The surface this binder covers combines helices, strands and loops, with hydrophobic side chains lying among acidic ones. It belongs to a GIY-YIG domain-containing protein from unclassified Methanomassiliicoccales, and the binder is an antibody Fv. All structures here are models, so every effect on binding is a prediction, not a measurement.

Target, possibly one domain of the protein: MKGSYLLILELPQRLEVVVGKLGKMSLQPGLYIYAGSAQSGLESRLGRHFSQDKKKHWHIDYLLEHADLIGAFLLEGGDKECELNRMVDQTAGCTRVGNGFGSSDCCCRTHLHLVTDEALPLILNELRWMQ

Starting binder: VH: QVQLVQSGAEVKKPGSSVKVSCKASGYNAFSFPTHWVRQAPGQGLEWIGYIFQAYGETEYNQKFKDKATITADESTNTAYMELSSLRSEDTAVYYCARLSTKRYYWGQGTLVTVSS VL: DIQMTQSPSTLSASVGDRVTITCSASSSVYLLHWYQQKPGKAPKLLIYTASTLASGVPARFSGSGSGTEFTLTISSLQPDDFATYYCHQSMSSPLTFGQGTKVEVK

Here is the predicted structure of the unmutated complex.
């Protein structure tokens, strides 16, 4: 099924990682939110994100090797990724991380945000209304 | 260092209630689901439910929806589970846990014994 | 609800044996984990997402499988490995555990 999603991730320690063509990224410990979508198979896409297979197809796969998944929130419809990301980006307490991270099909600068504990309930409340 | 510390063992009579606490340290429990799991003597693990304060969500296993009430207090970083109308078959060790994909944190368990 | 069924319920083995425990899910799962539990202790994570060893877990433990069928293997059983093992899915509420497999001294 087609779907759009937010991943909530915890990074417990500072991480230095090379993310494909984006190059080296330095990530602070904390909570992160990633906006993504799957056009042909939401369940298959999520299954690949959690696979121990070392092939990395998306920028988020590099982060998922190190970060702990706290939750995934799903919306039906593969066309809502940009809307989800804009909502996160516009929320106070969210900081853009990287340039071009997960955003190849969108005008957004990044689909990865470092979020504060105070921002998290605001994002999740808005997400509830988008369903 | 993430830690979950539960309240001590309880001996209760049938028909009474008990409230088990789970104090988190080393992280803000508001931003993570806190799960409750029980284990009756000699038996397996059963998921009771969770609270996710940041999402405003409390969810229960259907089996326990009329038995357990899960709450939390953000100011003390503590989750609670209350068991009502206790019966002898409610005798078990009760765990709180932060369950996730790569990292797990379990409380030490709280033995609740229900006997006349 | 996703039912998790383990086999066998009890397994008698000797140190050095290869031990295999299976877990069958009633529908496909992507977030399948294995826990070890010793009497009087909280469960300890061994393997997450079917096949990835948790930090500090000895290499003799391995996991495999996908979809609805999963396997935990201990390549050469050690004295510390006599315990009860649970599979667990965290994909869908209610979260569910297998009924457990007790590995005991033969």
């Amino acid at each position: 099924m087609k779907g759009s999603y937010l991943l909530i991730l915890e990074l417990p320690q500072r991480l230095e990682v090379v993310v494909g063509k984006l190059g080296k990224m330095s990530l602070q410990p904390g909570l992160y939110i990633y906006a993504g979508s799957a056009q042909s198979g939401l369940e298959s896409r999520l299954g690949r994100h959690f696979s121990q297979d070392k092939k990395k197809h998306w920028h988020i796969d590099y982060l998922l090797e190190h970060a702990d998944l706290i939750g995934a929130f799903l919306l039906e419809g593969g066309d809502k990724e940009c809307e989800l990301n804009r909502m996160v980006d516009q929320t106070a307490g969210c900081t853009r991380v990287g340039n071009g991270f997960g955003s190849s099909d969108c005008c957004c600068r990044t689909h990865l945000h470092l979020v504060t504990d105070e921002a998290l309930p605001l994002i999740l409340n808005e997400l509830r209304w988008m369903q | 260092q993430v830690q979950l510390v539960q309240s001590g063992a309880e001996v209760k009579k049938p028909g009474s209630s008990v409230k088990v606490s789970c104090k988190a340290s080393g992280y803000n429990a508001f931003s993570f689901p806190t799960h409750w799991v029980r284990q009756a003597p000699g038996q397996g693990l059963e998921w009771i439910g969770y609270i996710f304060q940041a999402y405003g969500e409390t969810e229960y296993n259907q089996k326990f929806k009329d038995k357990a009430t899960i709450t939390a207090d953000e100011s003390t970083n503590t989750a609670y589970m209350e068991l009502s109308s206790l019966r002898s078959e409610d005798t078990a060790v009760y765990y709180c846990a932060r369950l996730s994909t790569k990292r797990y944190y379990w409380g030490q368990g709280t033995l609740v014994t229900v006997s006349s | 609800d996703i039912q998790m069924t383990q086999s066998p319920s009890t397994l008698s083995a000797s140190v050095g044996d290869r031990v295999t425990i299976t877990c069958s899910a009633s529908s496909s799962v992507y977030l399948l984990h294995w826990y070890q539990q010793k009497p009087g202790k909280a469960p300890k994570l061994l393997i997450y997402t079917a096949s990835t060893l948790a930090s500090g877990v000895p290499a003799r433990f391995s996991g495999s499988g996908s979809g609805t069928e999963f396997t935990l293997t201990i390549s050469s059983l050690q004295p510390d490995d006599f315990a009860t093992y649970y599979c667990h899915q965290s994909m869908s509420s209610p979260l569910t555990f297998g009924q457990g497999t007790k590995v005991e001294v033969k």

Numbering is sequential along each chain. Binder residues are marked HC (heavy chain) or LC (light chain), and unmarked residues are the target's. Each round edits the parent sequence, meaning the best design so far, and is judged against it.

At the start, HC CDR1 reaches Asp117, Pro121 and Ile70, while HC CDR2 covers Phe73, Leu120 and Leu124. HC CDR3 hydrogen-bonds around Asp68 and forms a salt bridge with Glu10. The LC sits near Phe50.

What happens with HC p.Tyr104His and LC p.Thr52Ser?

Predicted affinity rises, and both edits enter the parent sequence. Neither residue at HC 104 touches the target steadily, and LC Ser52 in CDR2 only grazes Gln52, which the threonine hydrogen-bonded. Elsewhere, HC Ser100 meets Ile70, and HC Thr101 gains Phe50 and a backbone pairing with Leu69 while giving up its side-chain bond to Asp68. The benefit may come indirectly, from a better-seated HC CDR3.

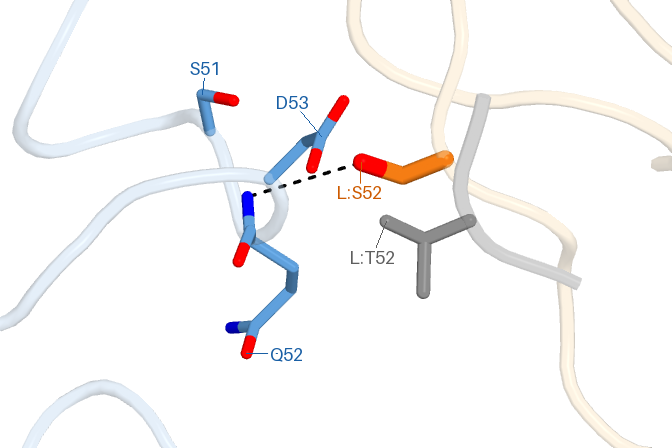
LC p.Thr52Ser beside target Ser51, Gln52 and Asp53, with the old side chain gray, the new one orange and target residues blue. In every panel, a dashed line is a polar contact in that particular model; the description keeps to bonds found in a majority of the models.

What do HC p.Phe52Tyr and LC p.Ser51Thr do?

Predicted affinity holds about level, so the parent sequence stays. The tyrosine in HC CDR2 keeps the phenylalanine's contact with Leu124 but leaves Phe73. LC Thr51 hydrogen-bonds to Gln52, whereas the serine only brushed Asp53. The loss and gain may offset each other.

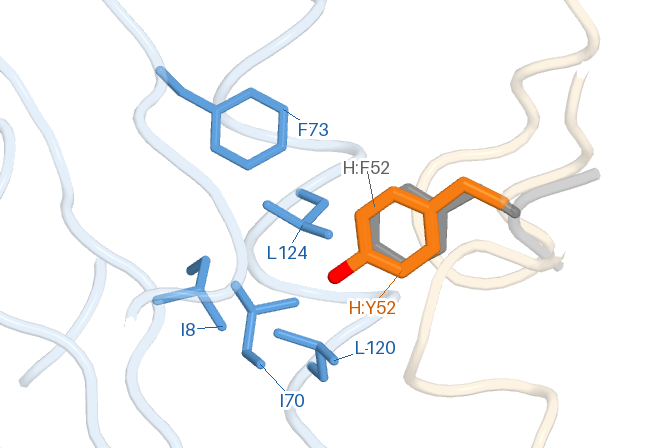
HC p.Phe52Tyr with target Ile70, Phe73, Leu120 and Leu124.

How do HC p.Ala54Phe, HC p.Lys102His and LC p.Tyr30Lys fare?

The predicted effect is strongly negative, and the edits are dropped. No reliable binding arrangement emerges, leaving only the old contacts to reason from. HC Ala54 fits against Leu120 and Pro121, where a ring might crowd, and LC Tyr30 lies over Gly47 and Phe50. HC Lys102 in CDR3 hydrogen-bonds to the backbone of Leu64, Glu65 and Ala67 at a helix end. Exposed carbonyls there suit a lysine's positive tip, which histidine may mimic poorly.

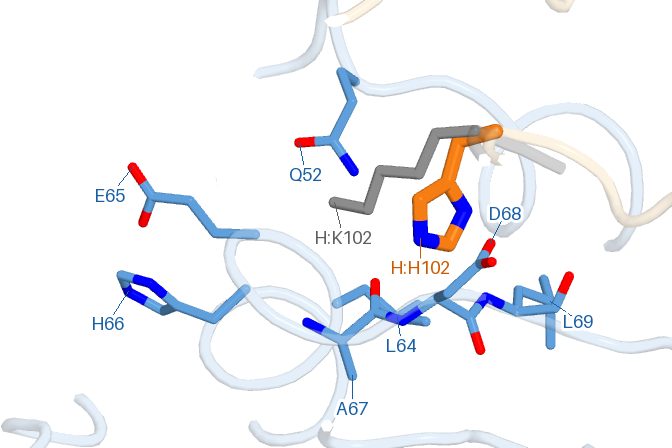
HC p.Lys102His, overlaid on the parent's pose, near target Leu64, Glu65, Ala67 and Asp68.

What follows from HC p.Thr101Phe with LC p.Thr49Val?

Predicted affinity falls sharply, and neither edit stays. HC Phe101 lies against Phe50 and Leu69 and keeps its backbone bonds, but cannot make the threonine's side-chain hydrogen bond to the Leu69 backbone. LC Val49 presses more closely on Phe50, while HC Phe52 loses Phe73. Both edits remove a hydroxyl, so this area may need polar groups alongside hydrophobic contact.

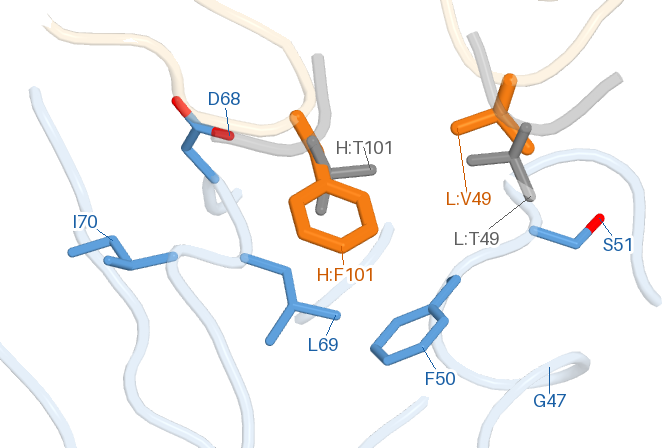
HC p.Thr101Phe and LC p.Thr49Val around target Phe50, Ser51, Asp68 and Leu69.

What is the effect of HC p.Phe30Leu and HC p.Pro33Ala?

Predicted affinity falls, and the parent sequence stands. In CDR1, HC Phe30 rested on Pro121 and HC Pro33 skimmed Ile70, but neither replacement holds a contact. HC Asn28 and HC Ser31 also lose their hydrogen bonds to Asp117, despite new packing nearby on Leu120 and Leu124. The ring and the rigid proline may help position this loop.

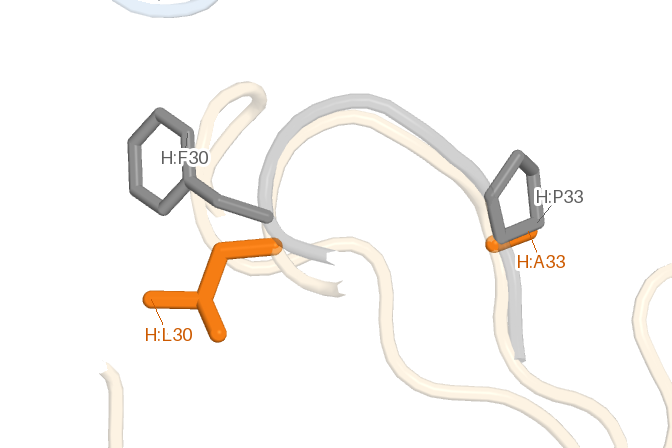
HC p.Phe30Leu and HC p.Pro33Ala, with the old binder overlaid on the new pose and no target residue near enough to draw.

Where do HC p.Lys102Thr and LC p.Ser28Arg lead?

The predicted effect is heavily negative, so both are discarded. LC 28 has no stable contact before or after. HC Thr102 hydrogen-bonds to Asp68 but no longer reaches the backbone of Leu64, Glu65 and Ala67, and HC Thr101 loses its backbone pairing with Leu69. Even a new salt bridge from HC Arg98 to Asp68 does not compensate, suggesting that the lysine's reach matters.

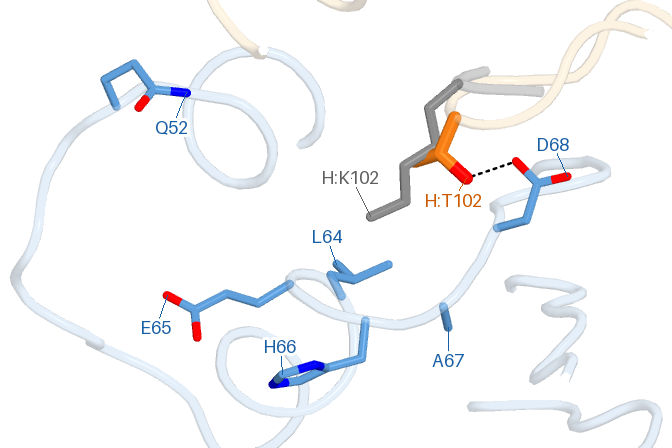
HC p.Lys102Thr near target Leu64, Glu65, Ala67 and Asp68.

What comes of LC p.Leu31Val and LC p.Ser51Asn?

Predicted affinity is essentially unchanged, and neither edit is adopted. LC Val31 in CDR1 sits against Phe50 as the leucine did, and LC Asn51, like the serine, only grazes Asp53. The modelled contacts are much the same, so Phe50 seems to accept either branched hydrophobic partner.

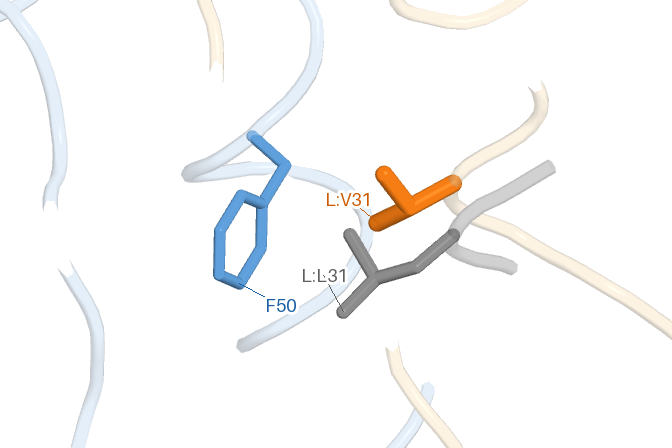
LC p.Leu31Val beside target Phe50.

How does the binder respond to HC p.Phe32Trp and HC p.Lys102His?

Predicted affinity falls steeply, and the pair is set aside. The complex cannot be modelled with confidence. HC Phe32 nestled among Glu10, Leu31 and Ile70, where tryptophan could be too bulky. However, the helix-end lysine is replaced too, so the tryptophan's own effect is unknown.

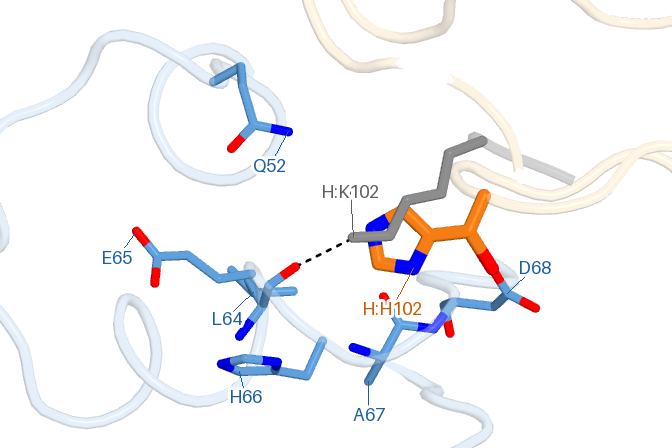
HC p.Lys102His near target Leu64, Glu65, Ala67 and Asp68.

What about HC p.Tyr55His with HC p.Arg103Tyr?

The predicted effect is neutral, leaving the parent sequence in place. HC His55 keeps Phe73, Leu124 and its backbone bond to Arg128, but no longer lies against that arginine. HC Tyr103 stays on Asp68, giving up Pro12 and a backbone bond to Asp68. HC Arg98 gains a salt bridge to Asp68, which may offset other losses, including HC Lys102's bonds to Leu64 and Ala67. Those particular bonds thus appear dispensable here.

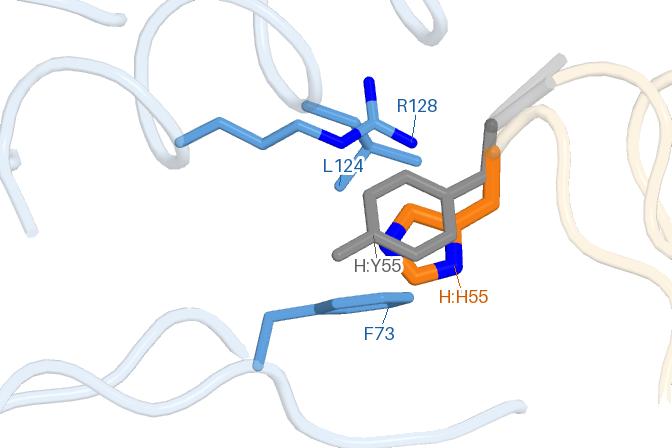
HC p.Tyr55His with target Phe73, Leu124 and Arg128.

What do HC p.Lys102Leu and LC p.Tyr48Phe bring?

A large fall in predicted affinity rules them out. There is no trustworthy model of the bound state. Leucine offers the helix end neither charge nor a side-chain hydrogen-bond donor, a plausible cause. The LC framework tyrosine, which leaned on Gln52, also loses its hydroxyl and may contribute.

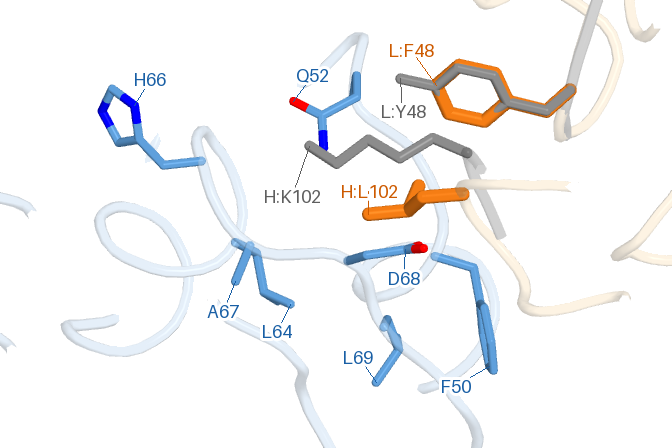
HC p.Lys102Leu and LC p.Tyr48Phe, overlaid on the parent's pose, near target Phe50, Gln52, Leu64 and Ala67.

What results from HC p.Ser31Tyr, HC p.Lys102Arg and HC p.Arg103Phe?

The predicted effect is severely negative, and none is retained. The binder finds no dependable placement. HC Ser31 had hydrogen-bonded to Asp117, and HC Arg103 had touched Pro12 and Asp68. Arginine preserves the charge at HC 102 but has a broader tip, so charge alone may not suffice, though either new ring could also be responsible.

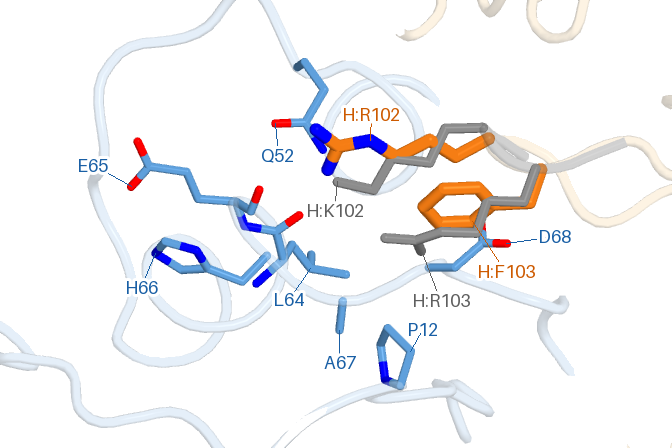
HC p.Lys102Arg and HC p.Arg103Phe, overlaid on the parent's pose, near target Pro12, Leu64, Ala67 and Asp68.

How do HC p.Glu57Arg, HC p.Thr101Asn and LC p.Ser90Thr work out?

Predicted affinity rises, and all three join the parent sequence. HC Asn101 keeps the backbone bonds to Asp68 and Leu69, lies against Phe50 and Leu69, and moves its side-chain hydrogen bond from the Leu69 backbone to that of Phe50. Like threonine and unlike phenylalanine, it can satisfy a backbone polar group. HC Arg57 loses the glutamate's faint touch on Arg128, and LC Thr90 newly brushes Gln131. Elsewhere, HC Arg98 pairs with Asp68 and LC Ser51 bonds to Asp53. The asparagine is a plausible contributor, but is not tested alone.

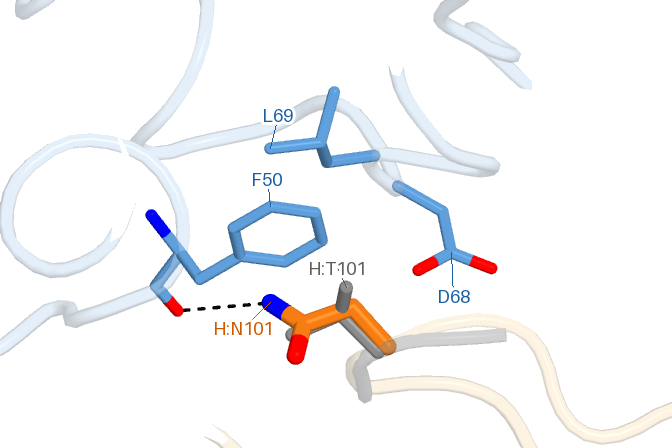
HC p.Thr101Asn with target Phe50, Asp68 and Leu69.

What changes with HC p.Tyr55Gln, HC p.Ser100Lys and LC p.Ser51Gly?

Predicted affinity falls a long way, so the parent sequence is kept. No convincing complex is modelled. HC Tyr55 had covered Phe73, Leu124, Arg128 and Trp129, a patch that may want a ring. HC Ser100 bonded to Asp68 beside Ile70, where lysine may not fit, and glycine removes the LC hydroxyl that bonded to Asp53.

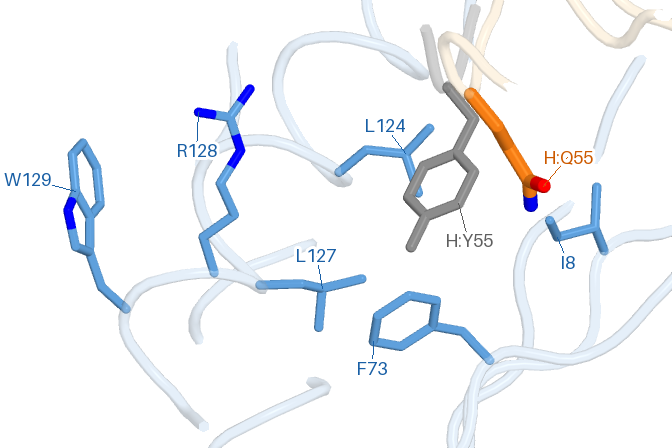
HC p.Tyr55Gln among target Phe73, Leu124, Arg128 and Trp129.

What happens when HC p.Phe52Tyr accompanies HC p.Tyr55Phe?

The predicted effect is positive, and this becomes the parent sequence. HC Phe55 keeps Phe73 but trades Leu124, Arg128 and Trp129 for Leu120, Ile123 and Asn125, adding a backbone bond to Asn125. Without a hydroxyl, the ring may settle more easily into hydrophobic surroundings. HC Tyr52 keeps Trp129 and leaves Leu124. HC Tyr50 gains Trp129, HC Arg57 gains Phe73 and HC Pro33 gains Ile70. Tyrosine at HC 52 appeared in a neutral round earlier, but on another background, so credit remains shared.

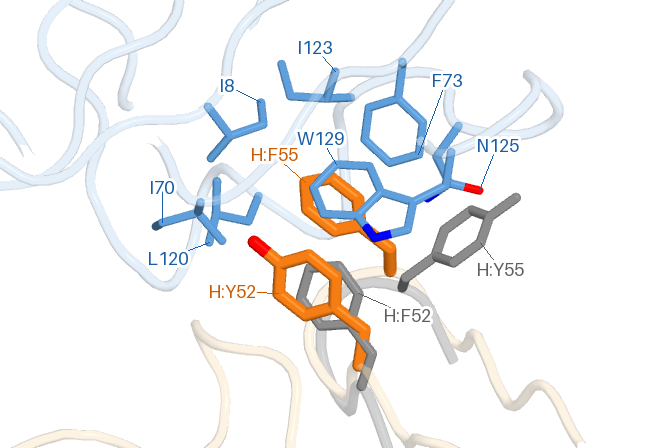
HC p.Tyr55Phe and HC p.Phe52Tyr with target Phe73, Leu120, Ile123, Asn125 and Trp129.

What do HC p.Ser31Gly and HC p.Ser100Ala do?

Predicted affinity falls markedly, and both serines stay. HC Gly31 loses the bond to Asp117 and only skims Leu31 and Leu120. HC Ala100 loses the bond to Asp68 and loosens from Ile70. Contacts with Trp129 and Gln131 also go. Each edit takes a hydroxyl away from an aspartate, a likely cost that new packing on Asp117 and Ile8 does not repay.

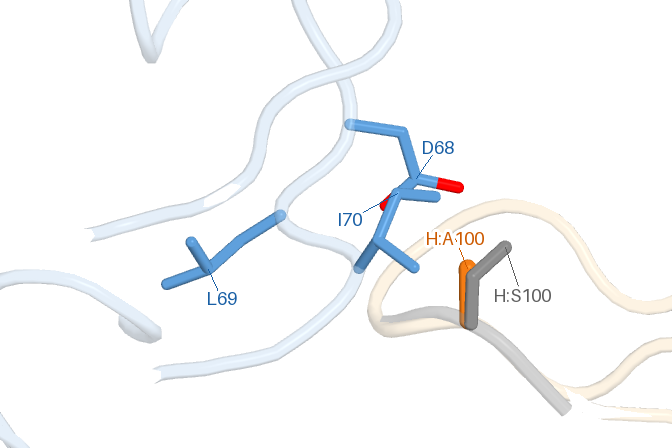
HC p.Ser100Ala beside target Asp68, Leu69 and Ile70.

How do HC p.Pro33Ala and HC p.Tyr52Phe turn out?

The predicted effect is strongly negative, and neither is carried forward. HC Ala33 loses the proline's contact with Ile70, and HC Phe52 loses the tyrosine's with Trp129. HC His35, HC Tyr50 and HC Arg57 let go of Gln131, Trp129 and Phe73, respectively. Phenylalanine served at HC 52 in earlier parents, whereas both designs with HC Ala33 fall, so suspicion leans toward losing the proline.

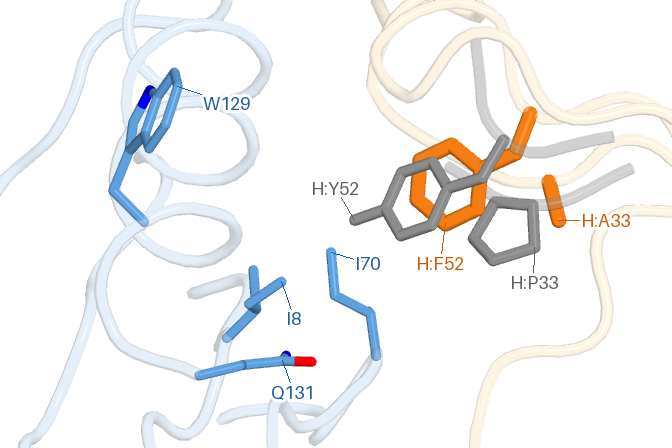
HC p.Pro33Ala and HC p.Tyr52Phe near target Ile70, Trp129 and Gln131.

The best design overall carries HC p.Phe52Tyr, p.Tyr55Phe, p.Glu57Arg, p.Thr101Asn and p.Tyr104His, with LC p.Thr52Ser and p.Ser90Thr. Its predicted affinity is far above the start's, and its interface is modelled confidently.

Final binder: VH: QVQLVQSGAEVKKPGSSVKVSCKASGYNAFSFPTHWVRQAPGQGLEWIGYIYQAFGRTEYNQKFKDKATITADESTNTAYMELSSLRSEDTAVYYCARLSNKRHYWGQGTLVTVSS VL: DIQMTQSPSTLSASVGDRVTITCSASSSVYLLHWYQQKPGKAPKLLIYTASSLASGVPARFSGSGSGTEFTLTISSLQPDDFATYYCHQTMSSPLTFGQGTKVEVK

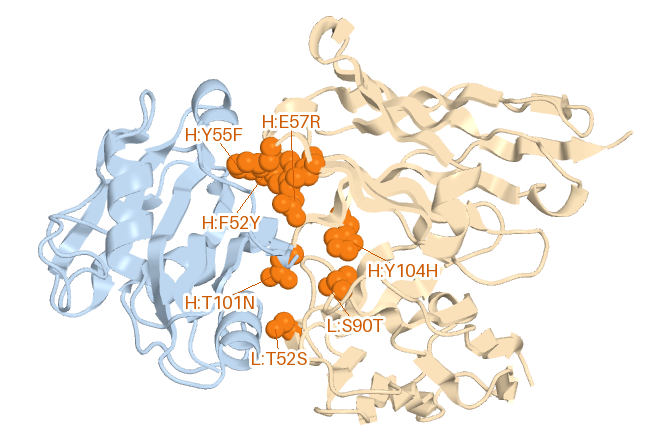
The whole final complex, with the target pale blue, the binder pale orange and side chains that differ from the start as orange spheres.

Since edits always come in groups, what this target wants from a binder is inferred from patterns. The predictions favor an HC CDR3 with lysine at 102 for the helix end, a compact polar residue such as asparagine at 101, serine at 100 facing Asp68, and arginine at 98 facing Glu10. In HC CDR1, they favor Asn28 and Ser31 as hydrogen-bond partners for the target's Asp117, with HC Phe30, HC Phe32 and HC Pro33 against the neighboring hydrophobic surface. In HC CDR2, they favor rings, with HC Phe55 over Phe73, Leu120 and Ile123, and HC Tyr50 and HC Tyr52 on Trp129. LC 31 takes leucine or valine against Phe50.

The predictions argue against replacing HC Lys102, even with arginine, and against removing the serine hydroxyls facing aspartates or the proline at HC 33. They also disfavor designs that put bulky side chains in place of the small residues at HC 31, 54, 100 and 101.